# Fitting a helical minibinder to an F-box and FNIP repeat protein

This site posed a problem of mixed chemistry. Aromatic and aliphatic side chains lay close to acids, bases and exposed backbone, so a binder had to cover the oily patches without leaving polar groups unpaired. The target was a putative F-box and FNIP repeat-containing protein from Megavirus, possibly a single domain of it, and the binder was a 63-residue miniprotein with two helices. All structures and binding outcomes here were predicted by a model, not measured.

Target sequence: MNFLDICDDVMINILNLIPDRDKFNLLLTCHRIYDLHNHIWFSDKTYPYVEVSDSKFRFKKIEYIAHTLDIPYGITLLNMEIGQQINYIPPTVKKIHFYLRSSGNKGKSTRFDKLIDYIGGENINIYKNVTHIMFDPRFNRSVKGLIPSGITHLNFGSDFNQSIKNSIPHGVKK

Starting binder: MLFFSSGSGSESRRLERFIESQLDYWEESDEFERESKGMSRADKLESYIEMLEERRERKRRER

Structure prediction before any mutation:
Amino acid sequence: MNFLDICDDVMINILNLIPDRDKFNLLLTCHRIYDLHNHIWFSDKTYPYVEVSDSKFRFKKIEYIAHTLDIPYGITLLNMEIGQQINYIPPTVKKIHFYLRSSGNKGKSTRFDKLIDYIGGENINIYKNVTHIMFDPRFNRSVKGLIPSGITHLNFGSDFNQSIKNSIPHGVKK
Amino acid sequence: MLFFSSGSGSESRRLERFIESQLDYWEESDEFERESKGMSRADKLESYIEMLEERRERKRRER
């Protein structure tokens, strides 16, 4: 079948049902398909912001590694280094991954202390739209009073061995 | 047949390069998943972040 013979509505439905890799291959072959880009969603994986930030294509899941206090709009997954301070999180962010870099001295207890202060302190409201939190595999500190009430999915790292009694919001499903 | 590449010159080339970059990312990402299959969660995560930062640095240098 020649895709050029299909009406736009049918083509859009087909394009949204095929794998993202195939969408990219088709976009290389036909400018008519490119003209439909506002109606095509790339949803198979989370795309890094640095790869997609200058494009006009629609990506459902975009991840960002927070190197600065300026987090772009449209980010859905935010990778935050533990100990980094962010005063504002855009409302599009639904997932946060707190991580450690393995550079230098093992200051992980100090970095986890800063993380705990950051999450549970005066800025808890900046996480109001977040539903998923994933902790670094090496995270092992109490989270009592630190998990926002809107969280539905919570993934602790493999080293976690703290009590979660009275620490987990009612709506968490895991 | 690359109808896309026969359009307006420089914008068409830029878009083609973007799409090719995404296909390259897909391939690199698939390879990473295969190569990281025996790694601990901590090592895998650290390697993943390094891969992303290396790609980001390449793009910065290309400007």

Helix 1 of the binder lay against target F24, L27, L28 and their neighbors, while helix 2 ran from target P137 past Y99 and I65 to V50 and E51. Each step mutated the working design, meaning the best one up to that point, and was compared with it.

## 1. I19M/R41N

I19M/R41N scored about level with the starting design. In helix 1, I19 had nestled among target F24, L27, L28 and F57, whereas methionine touched only F24. In helix 2, asparagine rested on target P137 as arginine had. Binder L23 also lost its contact with target F24, and binder S29 its hydrogen bond to target K45. The contacts did not explain why this thinner interface cost so little. Neither mutation was kept.

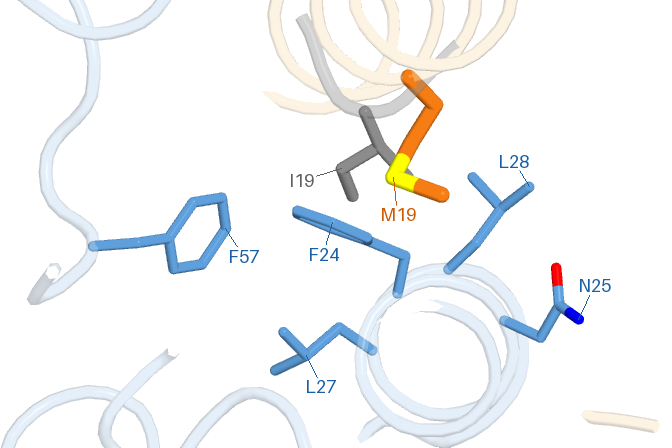
I19M beside target F24, N25, L27, L28 and F57, with the old side chain gray, the new one orange and target residues blue. Throughout, dashed lines are the polar contacts of just the one model drawn; the text follows the consensus of the predictions, so the two can differ.

## 2. R55H/K59S

Computed binding went down with R55H/K59S. Near the end of helix 2, R55 had formed a salt bridge with target E51, and K59 had lain against target V50 and hydrogen-bonded to its backbone. Histidine and serine are shorter and largely uncharged, so both may have fallen short of these partners. The variant could not be placed reliably, and it was dropped.

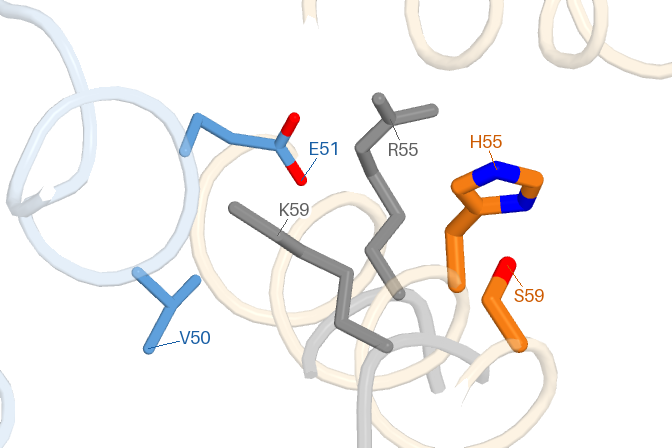
R55H and K59S near target V50 and E51, with the variant laid onto the earlier design's pose.

## 3. W26L/K59E

W26L/K59E scored below the working design. W26, in helix 1, had spread across target D20, R21, F24, K45 and Y47 and hydrogen-bonded to Y47. Leucine offered less surface and no side-chain donor, while K59E put an acid near target E51. With two mutations and no dependable pose, the cause remained open.

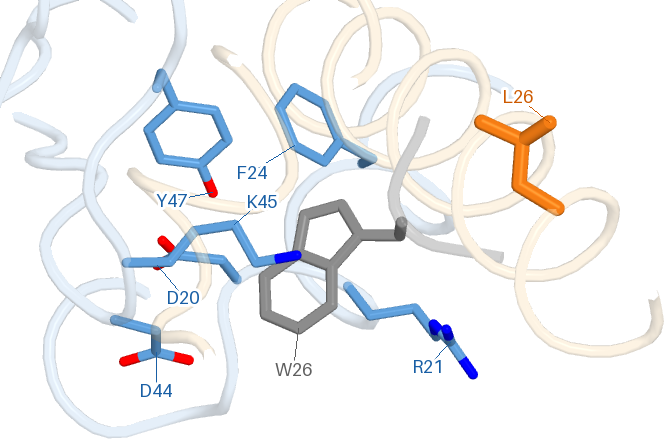
W26L, overlaid on the earlier pose, among target D20, R21, F24, D44, K45 and Y47.

## 4. F3K/F18V

With F3K/F18V, computed binding fell. F3, in the binder's N-terminal loop, had only grazed target C30 and H31, but F18 in helix 1 had sat against target V52, S55, F57 and F59. Valine could hardly fill the space of a phenyl ring, making F18V the likelier cause, although it was not tested alone and the variant's placement was uncertain.

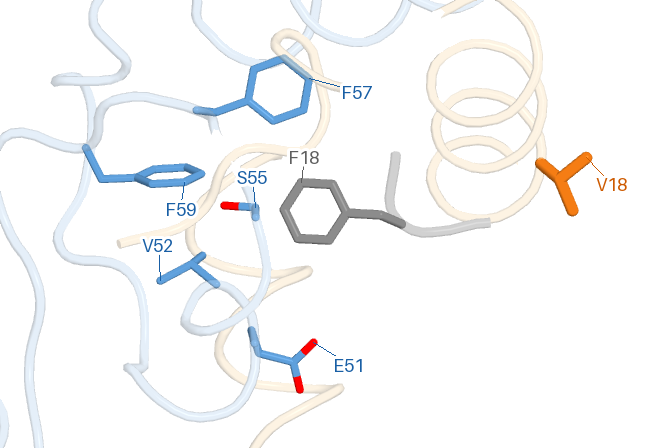
F18V, overlaid on the earlier pose, with target E51, V52, S55, F57 and F59.

## 5. R55H

R55H alone scored below the working design. No trustworthy pose emerged, but this one mutation was evidently enough to cause a decline like that in step 2. The inference was that target E51 favored arginine's reach and stable positive charge over a short, mostly neutral imidazole.

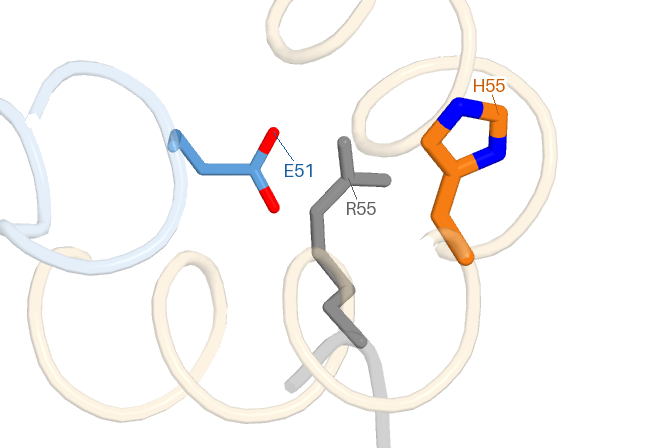
R55H near target E51, overlaid on the earlier pose.

## 6. Q22A/R56E

Q22A/R56E lowered computed binding. Q22, in helix 1, had touched target F24 and hydrogen-bonded to the backbone of target E51, a bond that alanine's methyl group cannot make. R56, in helix 2, had leaned on target V50 and H67, and glutamate reversed its charge. The pose was too uncertain to show which mattered, and the starting design stayed in place.

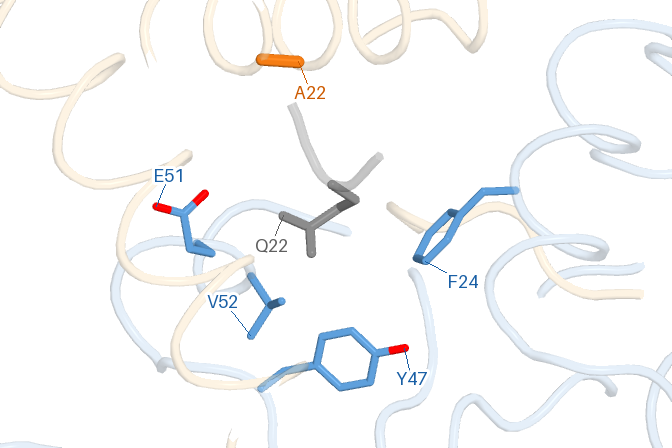
Q22A, overlaid on the earlier pose, beside target F24, Y47, E51 and V52.

## 7. R56E

R56E by itself scored far above the working design. Glutamate kept the contact with target V50 and formed a hydrogen bond to target H67, which arginine had merely rested against. A carboxylate is a good acceptor for a histidine NH, which plausibly explained the gain. On the other helix, binder Y25 picked up contacts with target K45 and Y47 and a hydrogen bond to the backbone of target T46.

R56E was carried forward. The comparison also pointed to Q22A as the liability in step 6, in that background.

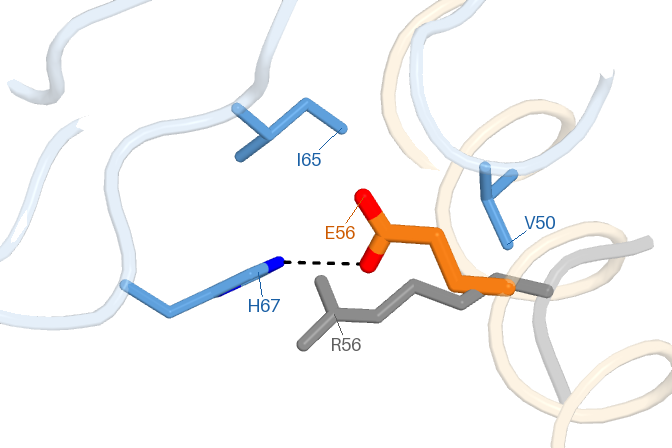
R56E with target V50, I65 and H67.

## 8. L52K/R55L/E56D

Computed binding went down sharply with L52K/R55L/E56D, all in helix 2. L52K put a charge where leucine had covered target P48 and I65, R55L removed the salt bridge to target E51, and E56D shortened the acid that reached target H67. Any of these could have hurt, and there was no reliable pose to help separate them.

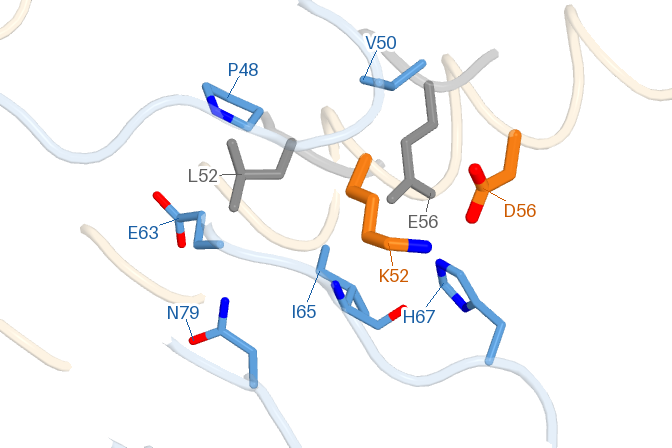
L52K and E56D, overlaid on the earlier pose, with target P48, V50, E63, I65, H67 and N79.

## 9. W26L

W26L alone scored far below the working design. Here the indole had covered target D20, R21, F24, D44 and K45, and the leucine variant found no convincing placement. This particular design seemed to depend on the broad ring, which can lie against both an aromatic neighbor and the aliphatic stems of charged side chains.

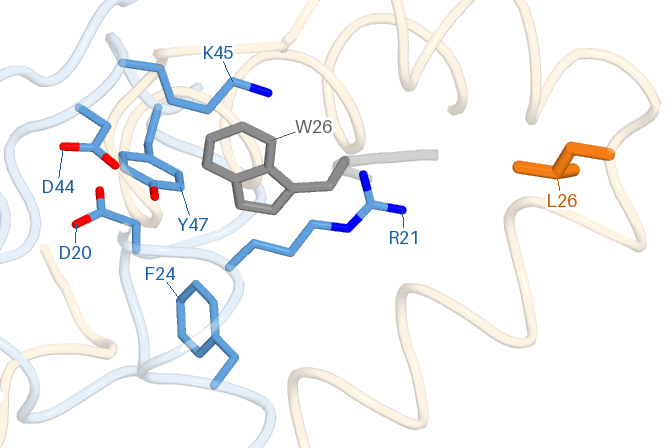
W26L against target D20, R21, F24, D44, K45 and Y47, overlaid on the earlier pose.

## 10. R63K

R63K left computed binding essentially unchanged. The binder's terminal arginine had formed a salt bridge with target D54, while lysine made no lasting contact. An exposed ion pair on a mobile chain end probably contributed little. R63 was retained.

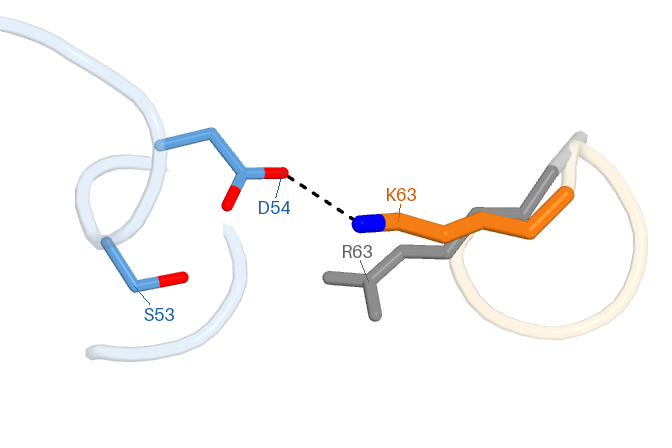
R63K near target S53 and D54.

## 11. W26L/E57A

W26L/E57A sent computed binding far down, with no dependable pose. Binder E57, in helix 2, had made no persistent contact with the target, so trimming it removed nothing obvious from the interface. The result resembled step 9 and was most simply read as the same loss of the indole, with no rescue from alanine.

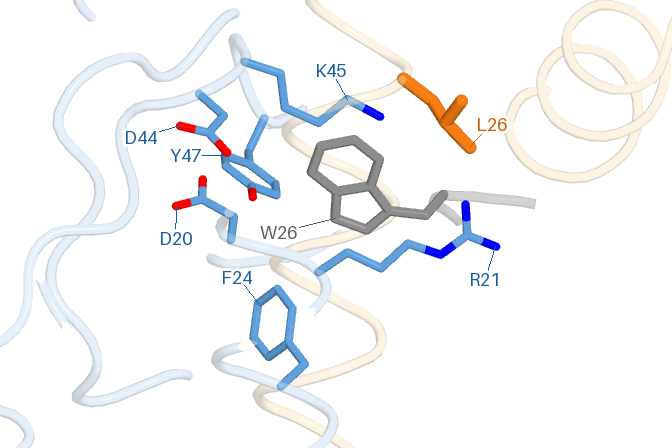
W26L, overlaid on the earlier pose, next to target D20, R21, F24, D44, K45 and Y47.

## 12. L15F/E46K/I49G

The triple mutant L15F/E46K/I49G scored far below the working design. L15, in helix 1, had touched target Y34 and F57. In helix 2, E46 had hydrogen-bonded to the side chain and backbone of target S102 and paired with target R138, while I49 had rested on target N79 and Y99. Lysine would have faced a like charge, and glycine would have left a gap and loosened the helix. These were plausible causes, but the pose was uncertain and the bulkier F15 could not be judged separately.

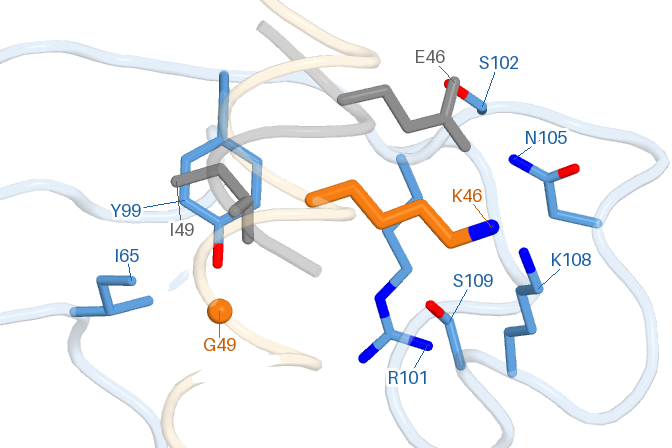
E46K and I49G with target I65, Y99, R101, S102, N105, K108 and S109.

## 13. A42G/L52M

A42G/L52M made no clear difference to computed binding. In helix 2, A42 had touched target P137 and R138, whereas glycine made a backbone hydrogen bond to R138. Methionine kept L52's contact with target P48 but not with I65. Binder Q22 also shifted its hydrogen bond from the backbone of target E51 to the side chain. These small exchanges may have cancelled out, and the pair was not kept.

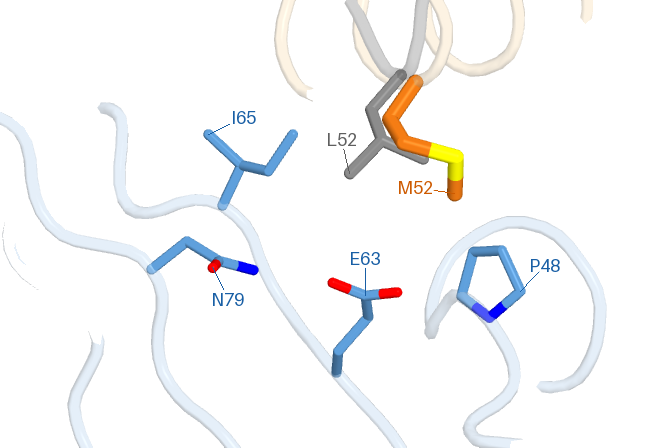
L52M with target P48, E63, I65 and N79.

## 14. I49Q

Computed binding dropped steeply with I49Q. Isoleucine had sat on target N79 and Y99, but glutamine instead touched and hydrogen-bonded to target H67. Binder Y25 gave up target K45, T46 and Y47 for E51, binder R41 met target M134, and binder D43 bonded to target S102. The new contacts did not compensate, suggesting that this position needed nonpolar bulk to seat helix 2.

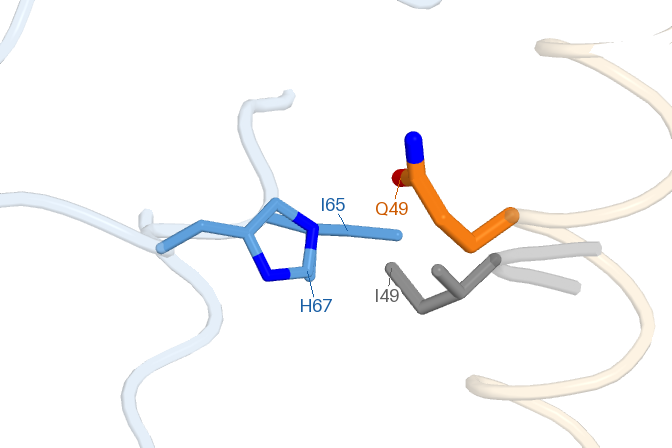
I49Q beside target I65 and H67, with the old binder laid onto the new pose.

## 15. L23I

L23I scored on a par with the working design. In helix 1, leucine had touched target F24 and N25, and its isomer moved over to target L28. Binder Y25 traded target T46 and Y47 for E51, while binder W26 gained a contact with Y47. One hydrophobic contact apparently served as well as another, and L23 stayed.

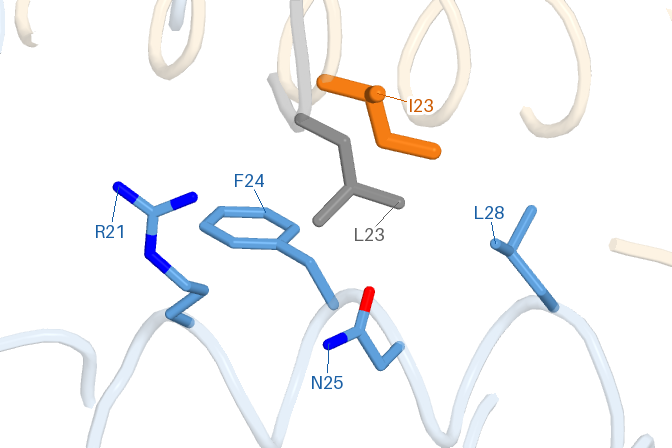
L23I among target R21, F24, N25 and L28.

## 16. Q22A/L45R

Q22A/L45R raised computed binding. Alanine still touched target F24, though the hydrogen bond to the backbone of target E51 was gone, and binder Y25 gained a contact with E51. In helix 2, L45 had lain against target Y99 and D136. Arginine stayed on Y99, reached P137, and hydrogen-bonded to target N79 and the backbone of H97.

Arginine's aliphatic stem and polar tip seemed to suit this mixed surface. Given step 6, L45R was the likelier source of the gain, but it was never tested alone. Both mutations joined the working design.

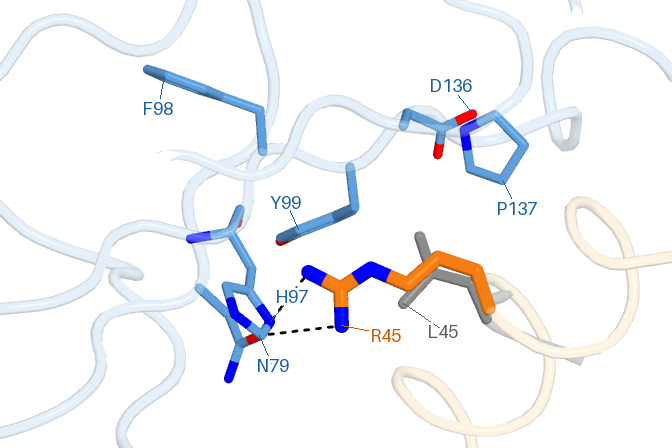
L45R with target N79, H97, F98, Y99, D136 and P137.

## 17. G7N/W26L/E31R

G7N/W26L/E31R scored above the working design. Neither binder position 7, in the N-terminal loop, nor position 31, in helix 1, held a steady target contact before or after. W26 had touched target R21, F24 and K45 and hydrogen-bonded to Y47. Leucine rested against the same residues without that bond, and binder Y25 lost its contact with target K45.

The contacts did not account for the gain. W26L had cost heavily in step 9, so its effect apparently depended on the surrounding sequence, which now included A22, R45, N7 and R31. No single mutation could be credited, and all three were kept.

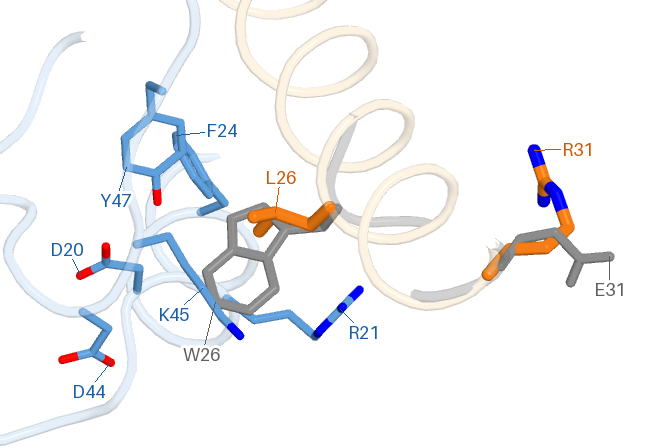
W26L and E31R, with target D20, R21, F24, D44, K45 and Y47 drawn.

## The final design

The best design carried G7N/Q22A/W26L/E31R/L45R/R56E. It scored far above the start, and its interface was predicted with confidence.

Final binder: MLFFSSNSGSESRRLERFIESALDYLEESDRFERESKGMSRADKRESYIEMLEEREERKRRER

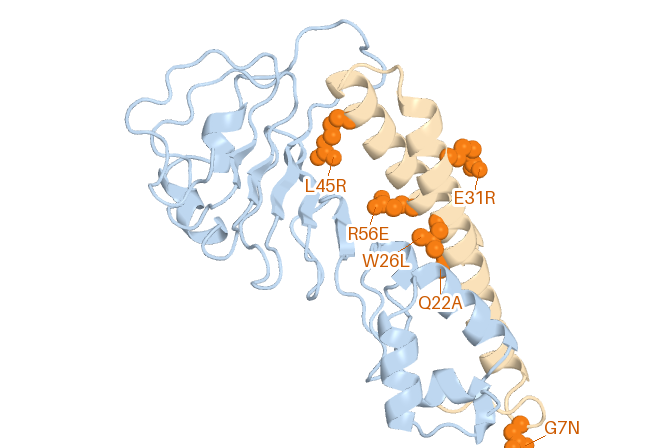
The final complex, with the target pale blue, the binder pale orange and side chains that differ from the start as orange spheres.

## What the target wanted

On helix 1, the predictions favored a nonpolar face. Binder F18 supplied a ring against target F24, V52 and F59, with L15, I19 and L23 extending the coverage and Y25 lying on target P48. Position 26 held a large hydrophobic residue against target R21, F24 and K45. Leucine served there only in the final background, so neither W26L nor Q22A should be assumed to transfer alone.

On helix 2, the predictions favored nonpolar side chains at 49 and 52, over target Y99, I65 and P48, flanked by well-matched polar groups. The clearest preferences were isoleucine at 49, glutamate at 56 for target H67 and arginine at 55 for target E51. Arginine at 45 for target N79 and H97, and glutamate at 46 for target S102 and R138, were supported only by steps with several mutations.

The predictions argued against a polar residue at 49, a short, weakly charged one at 55, and a return to arginine at 56. More tentatively, they disfavored shrinking F18 or putting positive charge at 46 or 52. The terminal salt bridge appeared dispensable, and an added hydrogen bond was no guarantee of better computed binding when it came at the expense of packing.